# Mutating a minibinder against UPF0301 protein Neut_0448

The target is UPF0301 protein Neut_0448, from Pseudomonadota.

Target sequence: MQAINLTDHFLIAMPRLEDSFFAKTLTYICEHNEQGALGLVVNRSTDLSVEKLLTQLGMSPQDPALSNLPVLLGGPVQVDNGFVLHEPVGAWRFTLSSNVVTGLTASIDILQAVADCQGPEKILVALGYSGWAAGQLEQELAQNAWLTVPAQSRILFELSFEERLPAAMKLLGIDFFNLSNEVGHA

Starting binder: MTNEEKVKAYEAAIEAFRKEHAEDLFYLPPEDVGLTEEERKQIEENRKEYLESLEPQFRALERMAKQ

In silico complex, binder last:
């Protein structure tokens, strides 16, 4: 358990997960330690744009491009609670860093900054999250539930959400169907 | 304490944290989240499986609050 730290990695859901919420998902692990893991699915959207989210929160978004930025469905847990994954890190009220440049923020101050065109250069906005109890992610890895690859800023922030899973699979040089016969060697 | 009691304790702790910091937290009423009926059903059908994940959220919020 302590030998594996998947903070700042992608999880690619393997076919054994096809009957779960995580079927065909790409998940970014924000934090992985002895107490468990916290992640955000980055390739599923809600029906909200960031512009509409900010308006519903009583803000006045000034950047019309925010209507094209989807609010993601980050996971099945606490879907009424939101998070912003962003670069650079910043001094937000409730914030953590996944690495020296990437932050995860749960406070509304970052959203007000985004509405005022004073937010971080790069953002993803998600409702809900994915969580693993202590030891659970490690057990799922031993059962071949996930492939892992170090995360990339480009995949998180420069691609549309639909492009993210194929791009992450390309990092591994893997066509998912071509490897199904070798996956799950447990 | 049973696992169900531990889950209820973390749900209460997260709710208390949310009420204490209500003006600061990124929260959207459930009806405004924009989920399809199929998504809501899938989440509910798998709810027991997901309840074990509440501790990581609470620990992350605790660490965030120490800043």
């Amino acid at each position: 358990m302590q030998a594996i730290n998947l903070t700042d990695h992608f999880l690619i859901a393997m076919p054994r997960l096809e009957d779960s919420f995580f079927a065909k998902t790409l998940t970014y692990i924000c934090e992985h330690n002895e107490q468990g893991a916290l992640g955000l699915v980055v390739n599923r959207s809600t029906d909200l744009s960031v512009e509409k989210l900010l308006t519903q929160l009583g803000m006045s978004p000034q950047d019309p491009a925010l209507s094209n930025l989807p609010v993601l469905l980050g996971g099945p847990v606490q879907v009424d609670n939101g998070f912003v994954l962003h670069e650079p890190v910043g001094a937000w009220r409730f914030t953590l860093s996944s690495n020296v440049v990437t932050g995860l923020t749960a406070s509304i101050d970052i959203l007000q900054a985004v509405a005022d065109c004073q937010g971080p250069e790069k953002i993803l906005v998600a409702l809900g999250y994915s969580g693993w109890a202590a030891g659970q992610l490690e057990q799922e890895l031993a059962q071949n539930a996930w492939l892992t690859v170090p995360a990339q800023s480009r995949i998180l922030f420069e691609l549309s959400f639909e492009e993210r899973l194929p791009a992450a699979m390309k990092l591994l040089g893997i066509d998912f169907f071509n490897l199904s016969n070798e996956v799950g060697h447990a | 304490m049973t696992n169900e009691e531990k889950v209820k304790a973390y749900e209460a702790a997260i709710e208390a944290f949310r009420k204490e910091h209500a003006e600061d937290l990124f929260y959207l009423p459930p009806e405004d989240v924009g989920l399809t009926e199929e998504e809501r059903k899938q989440i509910e059908e798998n709810r027991k499986e997901y309840l074990e994940s509440l501790e990581p959220q609470f620990r992350a919020l605790e660490r965030m609050a120490k800043q």

All structures and effects on binding here are computed predictions, not measurements.

## Mutant 1

Q: Binder Y27 hydrogen-bonds to target D80, R59 touches target Q35, and R63 forms a salt bridge with target E31. What follows from Y to V at position 27, R to E at 59 and R to N at 63?

A: Computed binding goes down sharply, and the starting design remains the parent. No reliable complex emerges. Losing polar partners for two target carboxylates may contribute, but no mutation can be singled out.

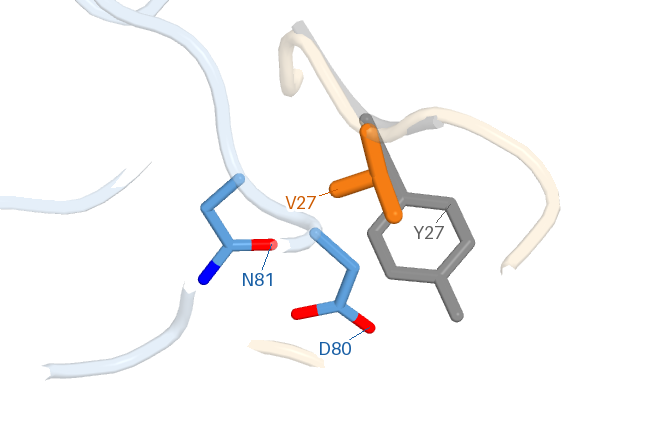
Y to V at position 27, with the old side chain gray, the new one orange, and target D80 and N81 blue. These views use one predicted model apiece and draw its polar contacts as dashes; some don't hold up in repeat predictions, and the text doesn't count them.

## Mutant 2

Q: Binder D24 pairs with target R93, touches F94 and shares a backbone hydrogen bond with I108. Binder E39, I43 and R63 meet target L73, P76 and E31, respectively. How do D to P at position 24, E to W at 39, I to M at 43 and R to N at 63 fare?

A: They are expected to hurt badly and are dropped. The binder's placement becomes uncertain. Proline, which lacks an amide hydrogen and constrains the backbone, is one possible cause.

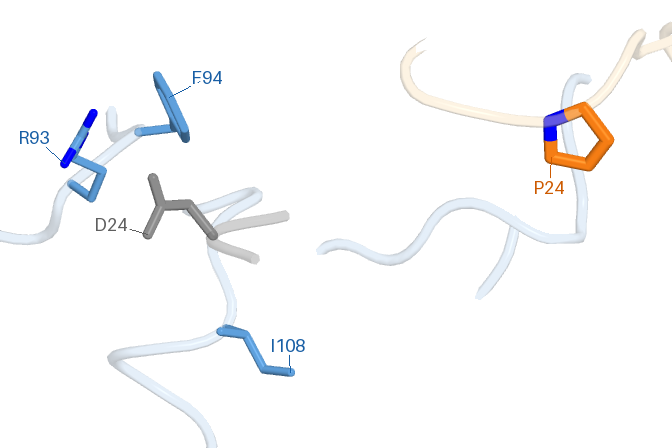
D to P at position 24, overlaid on the parent's pose beside target R93, F94 and I108.

## Mutant 3

Q: Binder D24 pairs with target R93, I43 rests on target P76, and A60 grazes target E31, L38 and L96. What about D to M at position 24, I to G at 43 and A to F at 60?

A: The mutant greatly underperforms in silico, so the parent stays. With no dependable structure, a lost salt bridge, a loosened helix and crowding by phenylalanine are only guesses.

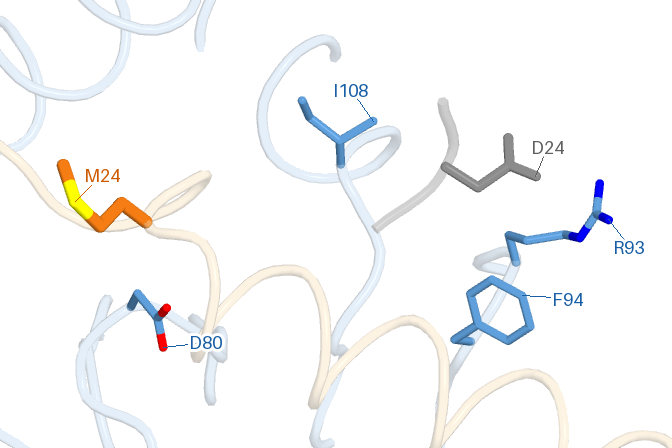
D to M at position 24, overlaid on the parent's pose near target R93, F94 and I108.

## Mutant 4

Q: In the binder's third helix, Q57 lies against target Y129 and hydrogen-bonds to it. What does Q to G at position 57 do?

A: Computed binding holds about level, and the mutation is not kept. Glycine only brushes target L38 and Y129, while contacts shift around binder F26. The glutamine's hydrogen bond apparently brings little net benefit.

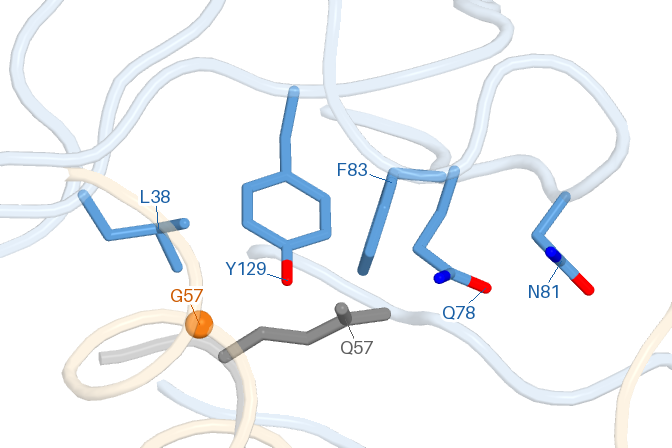
Q to G at position 57, near target L38, F83 and Y129.

## Mutant 5

Q: Binder D24 pairs with target R93, S53 touches target G131, L54 grazes target V77, Q78 and Y129, and F58 has no lasting contact. What comes of D to E at position 24, S to A at 53, L to Q at 54 and F to L at 58?

A: This set is expected to enhance affinity and becomes the parent. Binder E24 and A53 keep the old contacts, Q54 hydrogen-bonds to target Q78, and binder E39 gains a salt bridge with target R44. These polar links may help, though the mutations' effects cannot be separated.

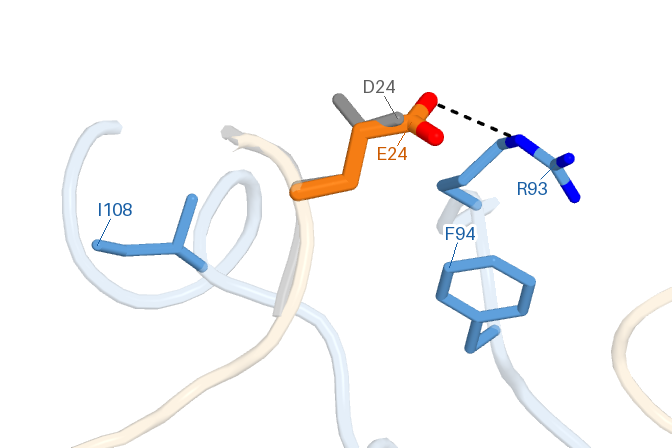
D to E at position 24, with target R93, F94 and I108.

## Mutant 6

Q: Binder loop residue Y50 leans on target P76 and V77. How does Y to F at position 50 compare?

A: Predicted affinity is essentially unchanged, and tyrosine stays. Phenylalanine keeps both contacts, suggesting that the hydroxyl adds little.

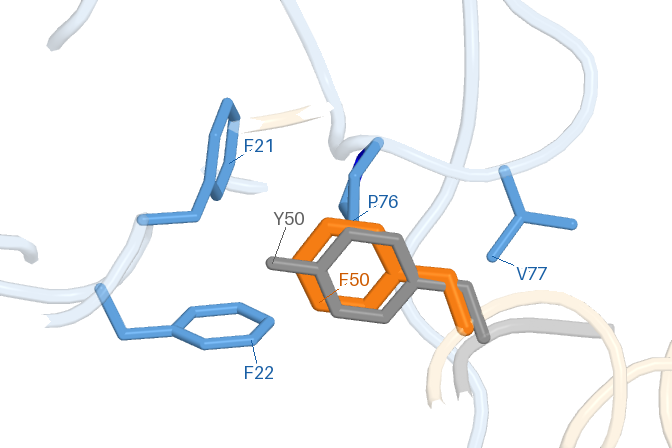
Y to F at position 50, near target F22, P76 and V77.

## Mutant 7

Q: E23, in the binder's first helix, only just reaches target I108. What is the effect of E to F at position 23?

A: It is predicted to destabilize the complex severely and is discarded. No clear binding mode remains, and the old residue's faint contact does not explain why.

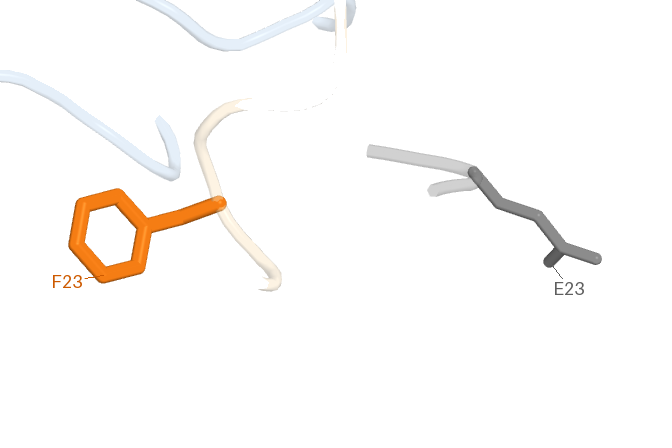
E to F at position 23, overlaid on the parent's pose, with no target residue close enough to draw.

## Mutant 8

Q: Binder Y27 and P30 touch target D80, R59 meets target Q35, and R63 pairs with target E31. What happens with Y to R at position 27, P to H at 30, and R to N at both 59 and 63?

A: Computed binding goes down, leaving mutant 5 as the parent. Binder R27 forms a salt bridge with target D80, but H30 has no steady partner and both asparagines make only glancing contact. The new ion pair probably cannot repay the losses, which include bridges to target E31 and R44.

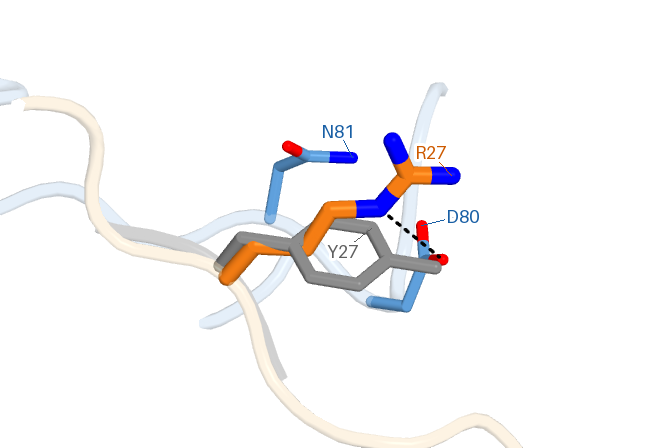
Y to R at position 27, beside target D80 and N81.

## Mutant 9

Q: Binder Q57 still hydrogen-bonds to target Y129. What does Q to G at position 57 do in the current parent?

A: Here it is expected to help, and it is carried forward. Glycine again hardly touches the target. Binder Q54 trades its hydrogen bond to target Q78 for packing against V77, and binder I14 reaches target Q78. Removing the side chain may let neighbors resettle, with a benefit that, given mutant 4, seems to depend on the surrounding sequence.

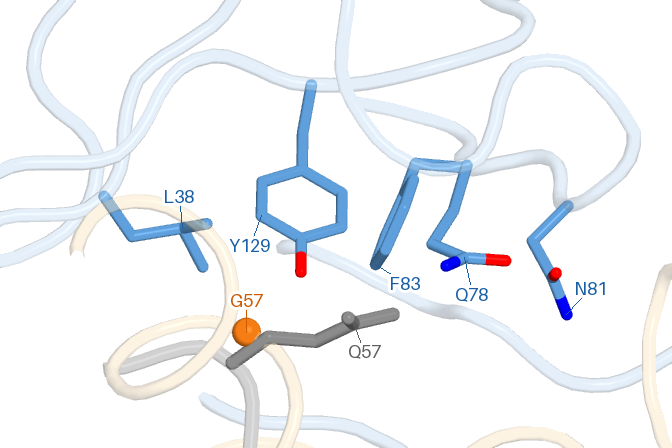
Q to G at position 57, with target L38, Q78 and Y129.

## Mutant 10

Q: Binder E24 and R63 pair with target R93 and E31, L35 contacts target L73 and V79, and E52 touches target A133. How do E to R at position 24, L to D at 35, E to D at 52 and R to Y at 63 perform?

A: They are expected to reduce affinity drastically and are left behind. The binder cannot be placed reliably. Plausibly, breaking two ion pairs and putting a charge against nonpolar side chains costs too much.

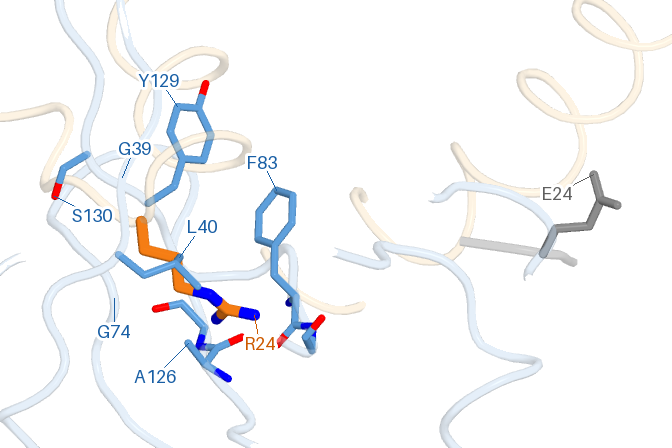
E to R at position 24, overlaid on the parent's pose, with target residues including F83, V84 and L127.

## Mutant 11

Q: Binder Y50 now sits against target F22 and P76. What follows from Y to H at position 50?

A: Computed binding goes up, making this the parent. Histidine hydrogen-bonds to target Q136. Its smaller, polar ring may suit this spot better than tyrosine or phenylalanine.

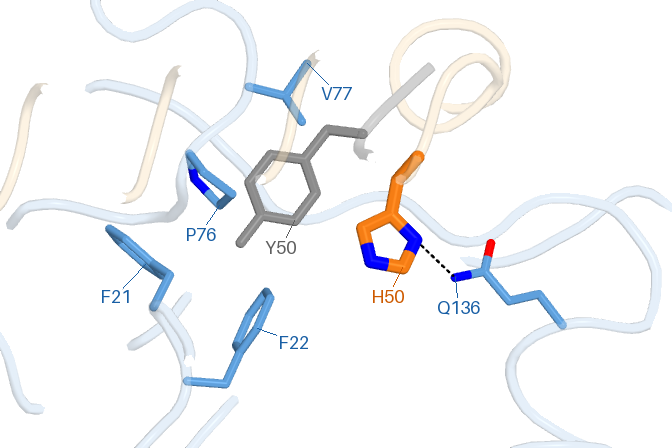
Y to H at position 50, near target F22, P76 and Q136.

## Mutant 12

Q: Binder E24 pairs with target R93, Q42 touches target F21, I43 covers target F21 and P76, and Q54 engages target V77, Q78 and Y129. What about E to D at position 24, Q to E at 42, I to S at 43 and Q to N at 54?

A: This combination underperforms in silico and is set aside. D24 keeps its partners, but E42 only skims the target. S43 and N54 hydrogen-bond to the target's P76 backbone and Q78, respectively, while giving up packing, which may account for the decline.

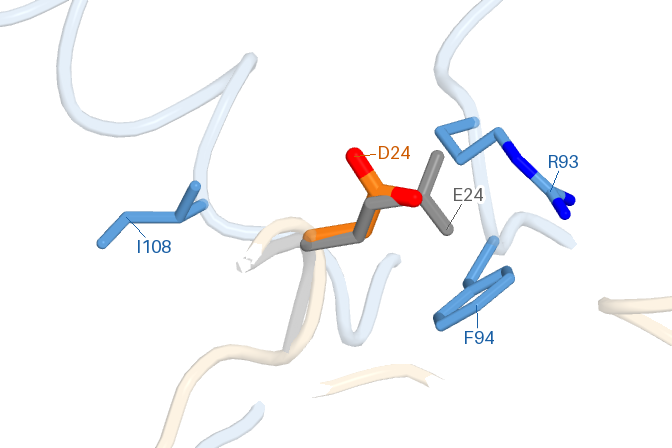
E to D at position 24, beside target R93, F94 and I108.

## Mutant 13

Q: Binder loop residue P29 has no persistent target contact. What does P to K at position 29 do?

A: The mutation is expected to hurt, so proline stays. Lysine finds no partner either, and binder F26 loses contact with target L53 and V125 and its backbone bond to A106. Proline may hold the loop in shape.

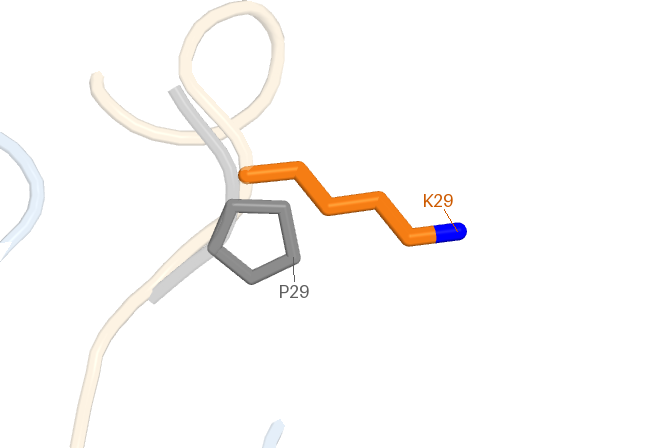
P to K at position 29, with no target residue near enough to show.

## Mutant 14

Q: Binder I14 touches target Q78, Q42 meets target F21, and I43 covers target F21 and P76. How do I to M at position 14, Q to E at 42 and I to S at 43 fare?

A: Together they are predicted to destabilize the complex, and the parent stands. M14 and E42 make only faint contacts, while S43 bonds to the target's P76 backbone. As in mutant 12, lost packing around target F21 is a likely cause.

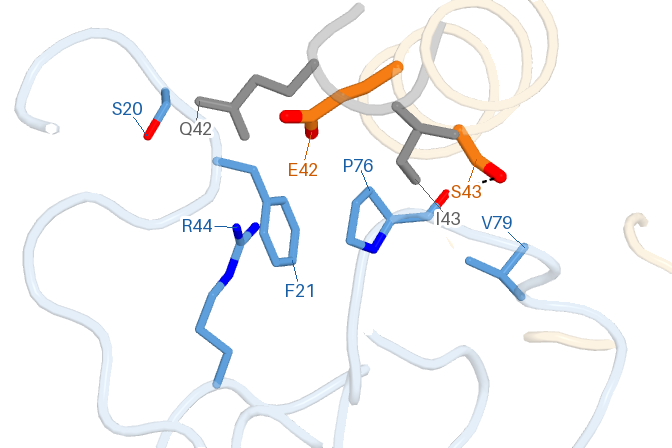
I to S at position 43 and Q to E at 42, near target F21, R44 and P76.

## Mutant 15

Q: Binder I14 touches target Q78, N46 rests on target P76, and E49 has no regular partner. What comes of I to M at position 14, N to W at 46 and E to R at 49?

A: The mutant outperforms the parent in silico and replaces it. M14 still touches target Q78, W46 spreads across target F22, P76 and V77, and R49 forms a salt bridge with target D19. Wider nonpolar coverage and a complementary charge may both contribute, though neither is tested alone.

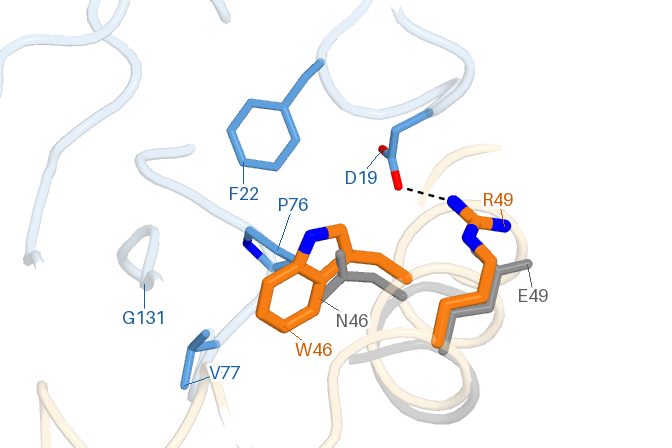
N to W at position 46 and E to R at 49, with target D19, F22, P76 and V77.

## Mutant 16

Q: Binder Q42, in the second helix, now touches target S20 and F21 and hydrogen-bonds to R44. What is the effect of Q to E at position 42 alone?

A: It is expected to reduce affinity, so glutamine is retained. Glutamate keeps target F21 and forms a salt bridge with R44, but loses S20. A charge may be costlier than a neutral amide to strip of water here.

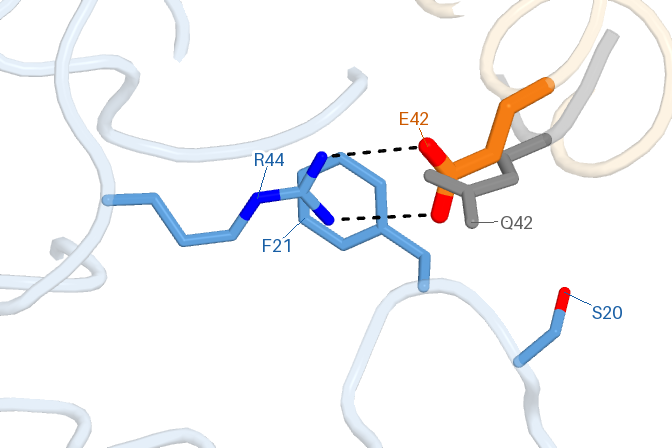
Q to E at position 42, beside target S20, F21 and R44.

## Mutant 17

Q: Binder loop residue F26 nestles among target L53, F83, V84, L111, V125 and L127, with backbone bonds to G82 and A106. How does F to I at position 26 compare?

A: Computed binding barely moves, and the parent is kept. Isoleucine preserves both backbone bonds, adds a hydrogen bond with target N81, and packs against residues including target A106, I108 and L111. These contacts may make up for the missing ring.

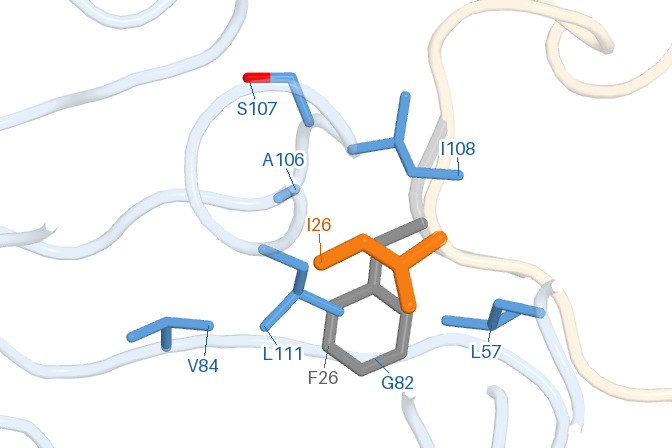
F to I at position 26, among target G82, A106, I108 and L111.

## What the target wants from a binder

The best design is mutant 15, which also carries the mutations of mutants 5, 9 and 11 and far outperforms the starting binder in silico.

Final binder: MTNEEKVKAYEAAMEAFRKEHAEELFYLPPEDVGLTEEERKQIEEWRKRHLEAQEPGLRALERMAKQ

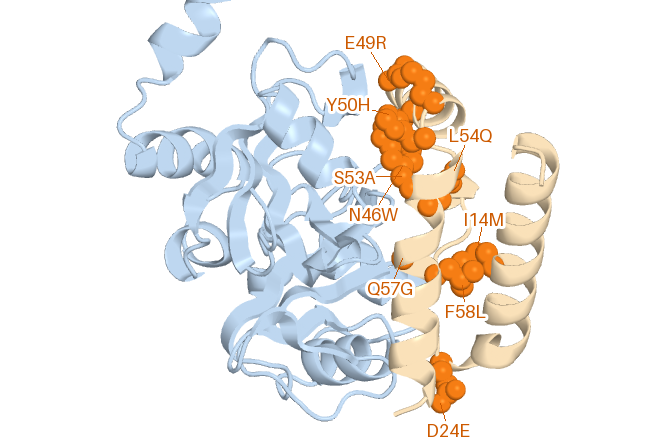
The final complex, with the target pale blue, the binder pale orange and side chains that differ from the start as orange spheres.

The predictions favor a binder loop that combines backbone hydrogen bonds with nonpolar side chains: F or I at position 26, L28 against target L53, L57 and L127, and L35 against target L73 and V79. Binder P29 seems to support that loop.

Over target F21, F22, P76 and V77, they favor a neutral amide at binder position 42 and bulky nonpolar residues at 43 and 46. Binder M64 covers another patch at target F94 and L96, and binder E24, R49 and R63 complement the charges of target R93, D19 and E31. Glycine at binder position 57 is expected to help in a suitable background, as is histidine at 50, although its bond to target Q136 is not among the final contacts.

The predictions disfavor F at binder position 23, K at 29 and E at 42, each tested alone. Mutants that remove the acid at 24, the isoleucine at 43 or the arginine at 63 also underperform in silico, though always alongside other mutations. A new salt bridge or hydrogen bond does not ensure better computed binding when packing is lost to make it.